Fitting a nanobody to a DUF1344 domain-containing protein

A tyrosine on one strand of the target offers a binder both a ring to lean on and a hydroxyl for hydrogen bonding. The target is a DUF1344 domain-containing protein from Phyllobacteriaceae, and the binder is a nanobody. Every structure and outcome here is a computational prediction, not an assay result.

Target: MRKYIAATAIVLALASVNGAFAKDLKATVKKVDALTSSVTLDSGQTVKLPAGVKAASLKAGDKVLVTYSTDAAGKTTVQSIKPSK

Starting nanobody: QVQLQESGGGLVQAGGSLRLSCVASGRIDDDTLNVWFRQAPGKERKFVAAIVGSSTEYAESVKGRFTISRDNAKNTVHLQMNSLKPEDTAVYYCHSEYDDYVGGYWGKGTQVTVSS

Computed backbone of the complex, before any changes:
């Protein structure tokens, strides 16, 4: 059930006007850098905080849901970072 | 981390065929989104084909000529390219989206050159 729903949603997004798709990813914050408005995740990856997300709202150890999109050129944009369990 | 390696590129005459392979160091299964992109010289990288589960999608310019497929047992994704045209000349990149890395993973690319 779950994989059919996810697969259908991804394929429909790729077939949309510009071929973009969105994906959610659970992560744990490893480090926050307020000077660069960025966060390092437990994967070691550093991502820029999207508009509306303040560095002060995050701290090391926080569990987050990262939503990102990938366009038809393969360019990735982080859309949101929200608390998760 | 996952590493992706493309192979199967080369020089082929127009009307010919090539089969690209992308081997992943991680598991490929029905939940893994696998995508082929290509980049022609001096052009922006463009979507070619995608597969996730049993669902496939293709750029309009390749529909009917290219087929994407996945072999879960071998952690491999293929792109069968038939009826090749000079405008298909590009570096072809394998891309995989797992649930562990923002933006997924990219191979280094394989060159496809179609001569007239």
């Amino acid at each position: 059930m779950r994989k059919y729903i996810a697969a259908t949603a991804i394929v429909l997004a790729l077939a949309s006007v510009n071929g973009a798709f969105a994906k959610d990813l659970k992560a744990t914050v490893k480090k926050v850098d307020a000077l660069t408005s960025s966060v390092t995740l437990d994967s070691g990856q550093t991502v820029k905080l999207p508009a509306g997300v303040k560095a002060a709202s995050l701290k090391a150890g926080d569990k987050v849901l990262v939503t990102y999109s990938t366009d038809a050129a393969g360019k990735t944009t982080v859309q949101s970072i929200k608390p998760s369990k | 981390q996952v590493q992706l390696q493309e192979s199967g590129g080369g020089l082929v005459q127009a009307g010919g065929s090539l089969r690209l392979s992308c081997v992943a160091s991680g598991r490929i299964d029905d939940d893994t989104l696998n995508v082929w992109f290509r980049q022609a010289p001096g052009k922006e990288r463009k979507f070619v084909a995608a597969i996730v589960g049993s669902s496939t999608e293709y750029a309009e310019s390749v529909k009917g000529r290219f087929t994407i497929s996945r072999d879960n047992a071998k952690n491999t994704v293929h792109l069968q390219m038939n009826s090749l045209k000079p405008e298909d000349t590009a570096v072809y990149y394998c891309h995989s989206e797992y649930d562990d890395y923002v933006g997924g993973y990219w191979g280094k690319g394989t060159q496809v050159t179609v001569s007239s």

Residues are numbered sequentially along each chain, not by an antibody scheme. The tyrosine is target Tyr68, met by the binder's CDR3 loop. Each mutant alters the incumbent, the best binder so far, which stays in place unless beaten.

Q: Might the Y101G mutant be expected to bind the target more poorly?

A: Yes, much poorer binding is expected. Binder Tyr101, in CDR3, rests against target Gln45, whereas the glycine mutant has no reliable placement. Removing the ring probably costs both contact surface and loop rigidity.

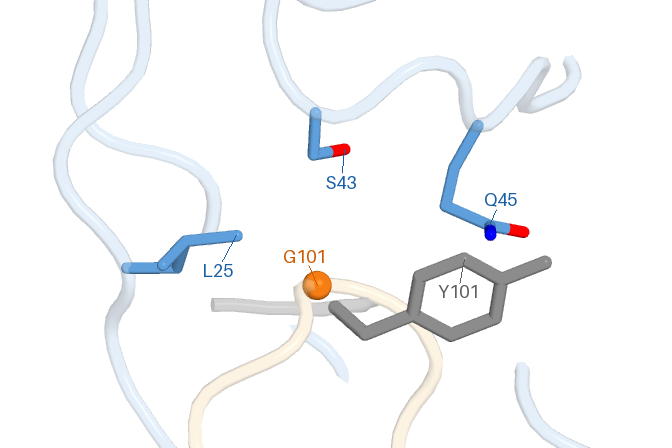
Y101G with target Leu25, Ser43 and Gln45; close-ups show the old side chain in gray, the new in orange and target residues in blue. In every panel, a dashed line is a polar contact in that particular model; the text counts only contacts that most of the models share.

Q: Is predicted binding lower or higher after E57I and G103E?

A: Far lower. Binder Glu57, in CDR2, lies against target Val11 and Ala15, while Gly103, in CDR3, grazes target Tyr68 and Thr76. The mutant's position is uncertain. Glutamate may crowd the space glycine leaves, but either mutation could be responsible.

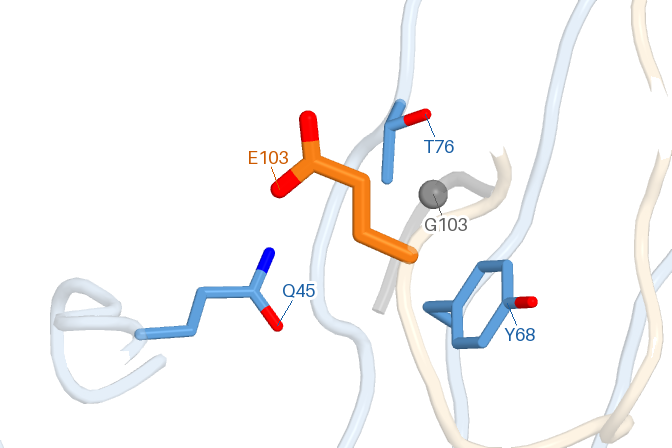
G103E laid onto the incumbent's pose, with target Gln45, Tyr68 and Thr76.

Q: Is modelled binding worse or better with Y98W and V102L?

A: Much worse. In CDR3, Trp98 only brushes target Lys23 and Tyr68, as Tyr98 does. Val102 nestles among target Leu25, Gln45, Val47 and Tyr68. Leucine keeps the backbone hydrogen bond to Gln45 but trades packing with Leu25 and Gln45 for Thr76. The binder shifts, and its framework Phe37 leaves target Ala73 and Gly74. Leucine may fit poorly, though its effect is not isolated.

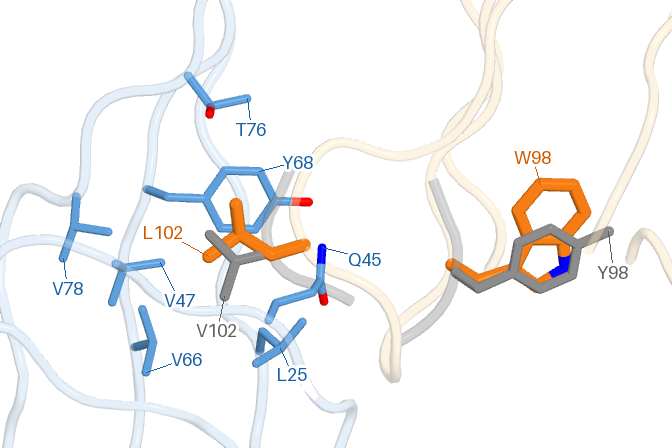
V102L and Y98W with target Leu25, Gln45, Val47, Tyr68 and Thr76.

Q: Would D31V with G103F be a predicted step backward?

A: Yes, a large one. Binder Asp31, in CDR1, touches target Lys3, and valine removes a charge that may complement the lysine. Phenylalanine adds a ring where Gly103 skims target Tyr68 and Thr76. No dependable complex emerges to separate these possible causes.

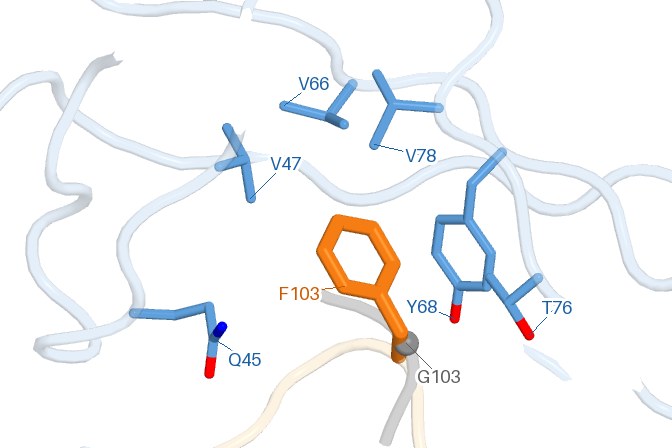
G103F with target Gln45, Val47, Val66, Tyr68, Thr76 and Val78.

Q: Could E97Q with G103A cost the binder some of its predicted grip?

A: Yes, the modelled grip loosens. Binder Glu97, in CDR3, hydrogen-bonds to target Tyr68 and Thr70 and touches Phe21. Glutamine keeps the bonds but loses Phe21, while Ala103 now presses against target Tyr68 and Thr76. The lost aromatic contact or the added methyl could explain the decline.

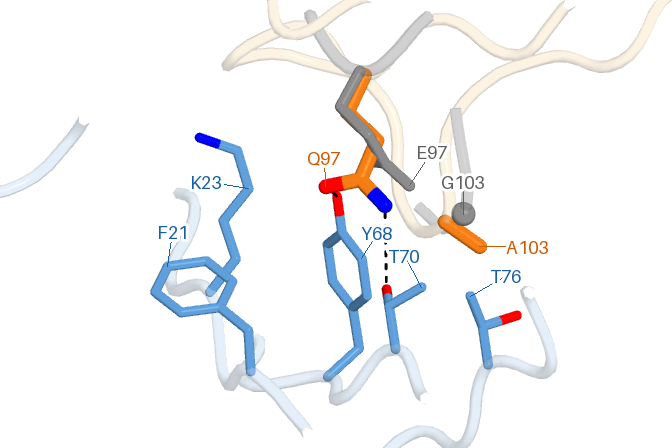
E97Q and G103A with target Phe21, Lys23, Tyr68, Thr70 and Thr76.

Q: Might the Y101E mutant be expected to bind more poorly?

A: Yes, far poorer binding is expected. With glutamate replacing the ring that meets target Gln45, the binder finds no convincing pose. Together with the glycine result, this suggests that a smaller or acidic side chain is a poor substitute here.

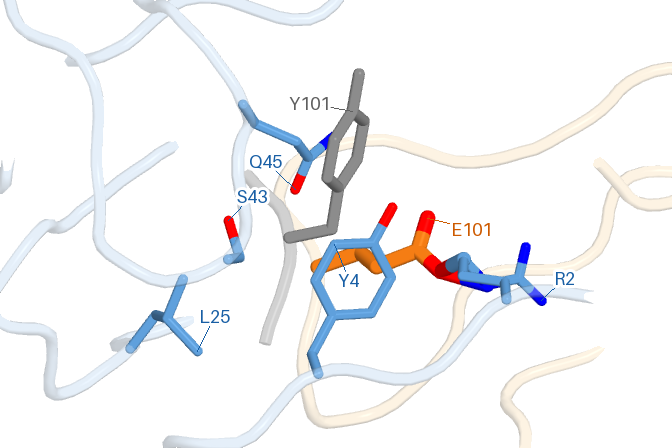
Y101E with target Leu25, Ser43 and Gln45.

Q: Is computed binding lower or higher after E97L and Y101R?

A: Higher, and this mutant becomes the incumbent. Leu97 gives up glutamate's hydrogen bonds to target Tyr68 and Thr70 and lies against Phe21, Ala22, Lys23 and Tyr68. Arg101 retains the contact with target Gln45 and adds a backbone hydrogen bond to Tyr68. Binder Asp31 gains one to target Lys23, and Val35 reaches target Phe21. A nonpolar side chain plausibly suits the two aromatic rings better than a carboxylate, but this pair alone cannot assign credit.

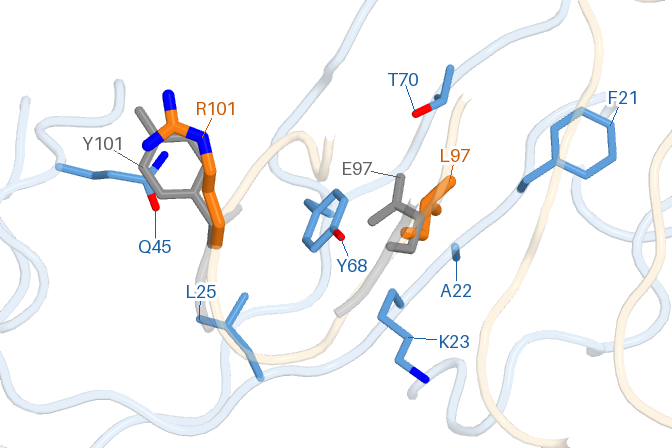
E97L and Y101R with target Phe21, Ala22, Lys23, Gln45, Tyr68 and Thr70.

Q: Is predicted binding worse or better with G104M?

A: Far worse. In the incumbent, CDR3 Gly104 makes a backbone hydrogen bond to target Tyr68, while the methionine mutant cannot be placed with confidence. So close an approach may need glycine's small size or its unusual backbone freedom.

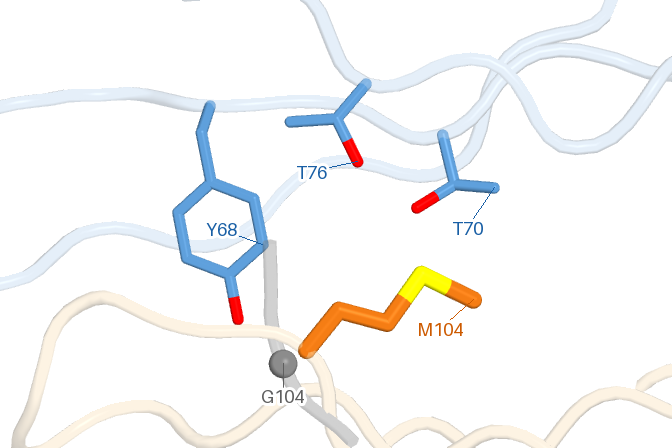
G104M laid onto the incumbent's pose, with target Tyr68, Thr70 and Thr76.

Q: Would Y98R be a step backward in the model?

A: No, a predicted step forward, and Y98R joins E97L and Y101R in the incumbent. Arginine makes the same backbone hydrogen bond to target Tyr68 as tyrosine. Binder Leu97 gains target Thr70, while CDR1 and CDR2 lose contacts with target Ile10 and Leu14. These changes do not clearly explain the improvement.

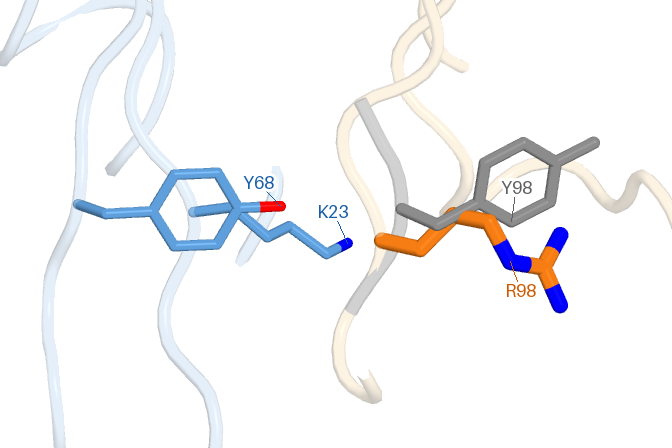
Y98R with target Lys23 and Tyr68.

Q: Could D99Y cost the binder some of its modelled grip?

A: Yes, the predicted grip loosens greatly. CDR3 Asp99 sits against target Leu25, but tyrosine only skims Lys23, Asp24 and Leu25, and the binder moves. The ring may be unable to settle where the short aspartate does, and losing the charge near Lys23 may also matter.

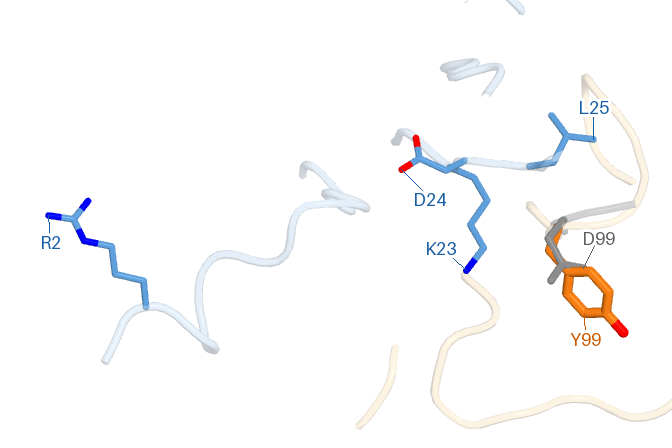
D99Y with target Arg2, Lys23, Asp24 and Leu25.

Q: Might the mutant with L33W and V102Y be expected to bind more poorly?

A: Yes, much weaker binding is expected. Binder Leu33, in CDR1, touches target Phe21, and Val102 fits against target Leu25, Val47 and Tyr68. With large rings at both positions, no trustworthy pose remains. Either could overfill its space.

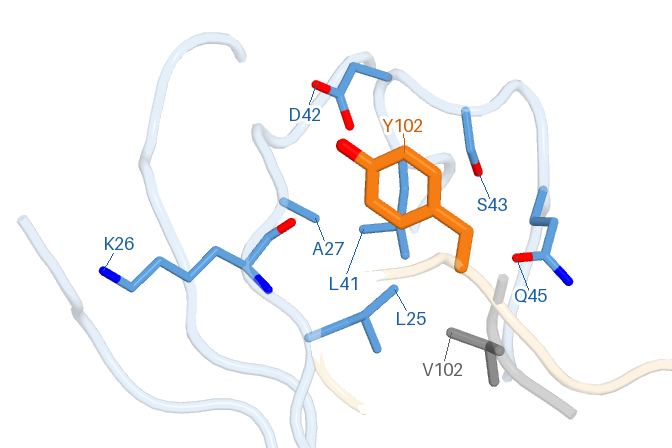
V102Y laid onto the incumbent's pose, with target Leu25, Leu41 and Gln45.

Q: Is predicted binding lower or higher after D99Y and V102Y?

A: Much lower. Both original side chains contact target Leu25, and the double mutant has no well-defined placement. D99Y is already damaging alone, so this says little about Tyr102 except that it offers no rescue.

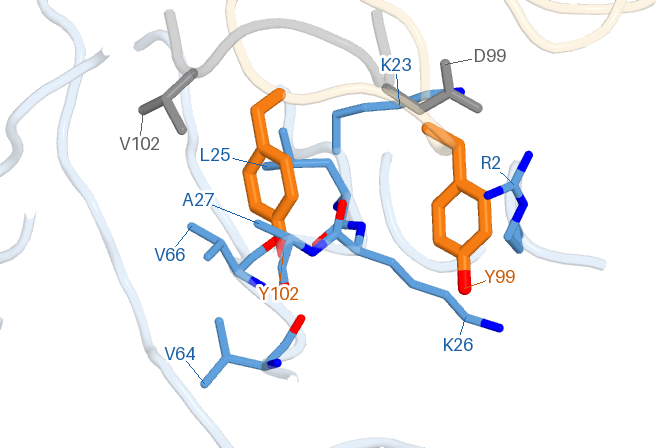
V102Y and D99Y laid onto the incumbent's pose, with target Lys23, Leu25 and Val66.

Q: Is computed binding worse or better with L97I?

A: Far worse. Leucine reaches target Phe21, Ala22, Lys23, Tyr68 and Thr70, whereas isoleucine keeps only Phe21 and Lys23. The binder slips, and its Asp31 loses the hydrogen bond to target Lys23. The two side chains are nonpolar isomers, so shape is the likely cause: isoleucine branches closer to the backbone.

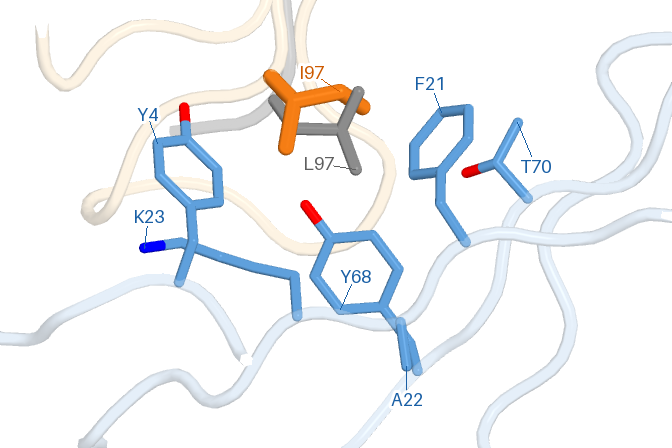
L97I with target Phe21, Ala22, Lys23, Tyr68 and Thr70.

Q: Would R101Y be a predicted step backward?

A: No, more like standing still, and the incumbent keeps Arg101. Both side chains rest on target Gln45, and the backbone hydrogen bond to Tyr68 persists. Either seems large enough for the job, which suggests that the earlier paired gain comes mainly from E97L.

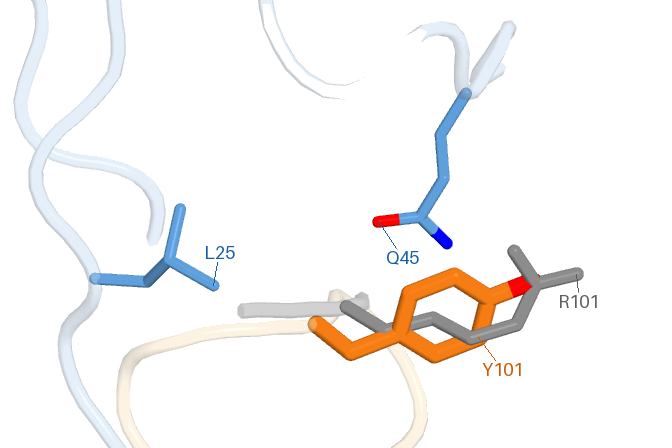
R101Y with target Leu25 and Gln45.

Q: Could D31H with G103H cost the binder some of its predicted grip?

A: Yes, the modelled grip loosens sharply. Binder Asp31 has a backbone hydrogen bond to target Lys23, and Gly103 lies lightly against target Tyr68 and Thr76. The double histidine mutant docks unreliably. Every replacement of Gly103 accompanies a decline, hinting at limited room, but each comes with a second mutation.

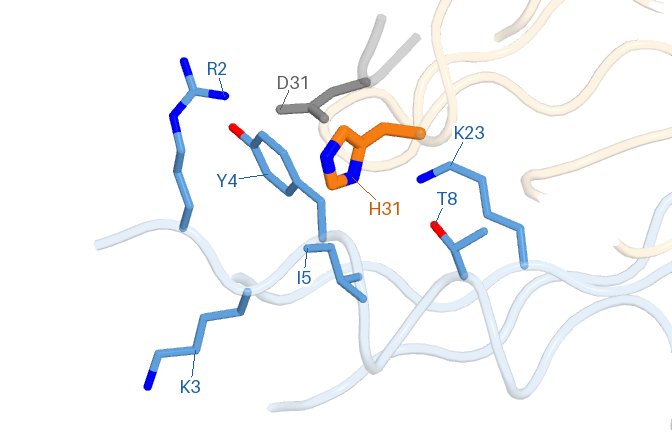
D31H with target Arg2, Lys3, Tyr4 and Lys23.

Q: Might the D99P mutant be expected to bind more poorly?

A: Yes, far poorer binding is expected. Proline exchanges aspartate's contact with target Leu25 for glancing ones with Lys23 and Leu25. As the pose changes, binder Asp31, Leu33 and Phe37 lose target Lys23, Phe21 and Thr70, respectively. Proline may distort the loop and, like tyrosine, it removes the negative charge.

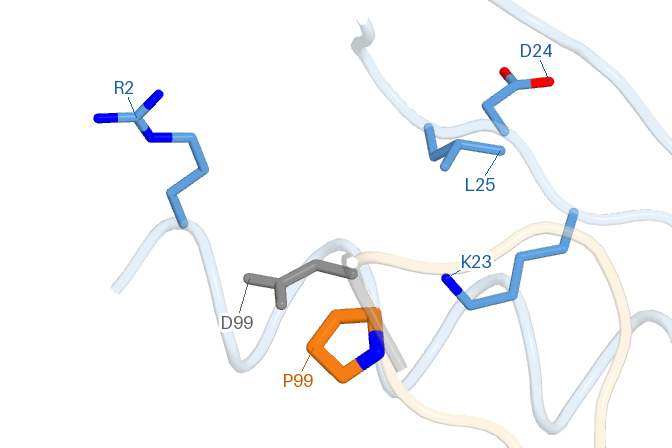
D99P with target Arg2, Lys23, Asp24 and Leu25.

The best design carries E97L, Y98R and Y101R. It is predicted to bind far better than the starting nanobody, and its interface is modelled with confidence.

Final nanobody: QVQLQESGGGLVQAGGSLRLSCVASGRIDDDTLNVWFRQAPGKERKFVAAIVGSSTEYAESVKGRFTISRDNAKNTVHLQMNSLKPEDTAVYYCHSLRDDRVGGYWGKGTQVTVSS

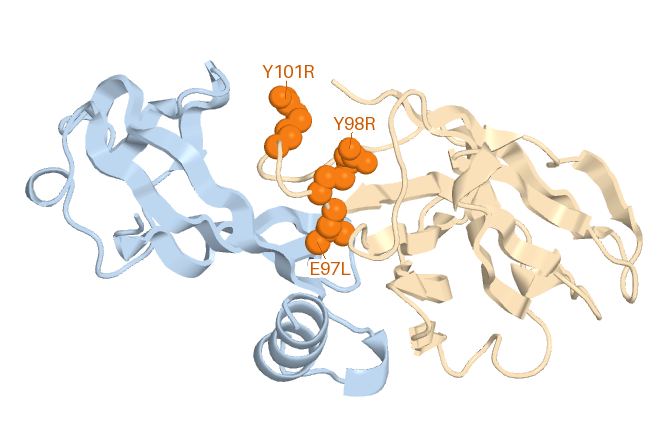
The final complex, with the target in pale blue, the binder in pale orange and side chains that differ from the start as orange spheres.

The predictions favor a binder whose CDR3 gathers around target Tyr68, with backbone hydrogen bonds from positions 98 and 101 to that residue and from 102 to Gln45. Binder Leu33, Val35, Phe47 and Ala50 surround target Phe21 with nonpolar surface, while framework Phe37, Phe47 and Trp106 cover the target's Ala72 to Gly74 turn.

Among the side chains tried, the predictions favor leucine at binder position 97, bridging target Phe21 and Tyr68, and arginine at 98, for unclear reasons. They prefer aspartate at 99, a large tyrosine or arginine at 101, and glycine at 104. They disfavor isoleucine at 97, tyrosine or proline at 99, glycine or glutamate at 101, and methionine at 104. Keeping Asp31, compact Val102 and Gly103 also looks prudent, although that advice rests only on paired mutations.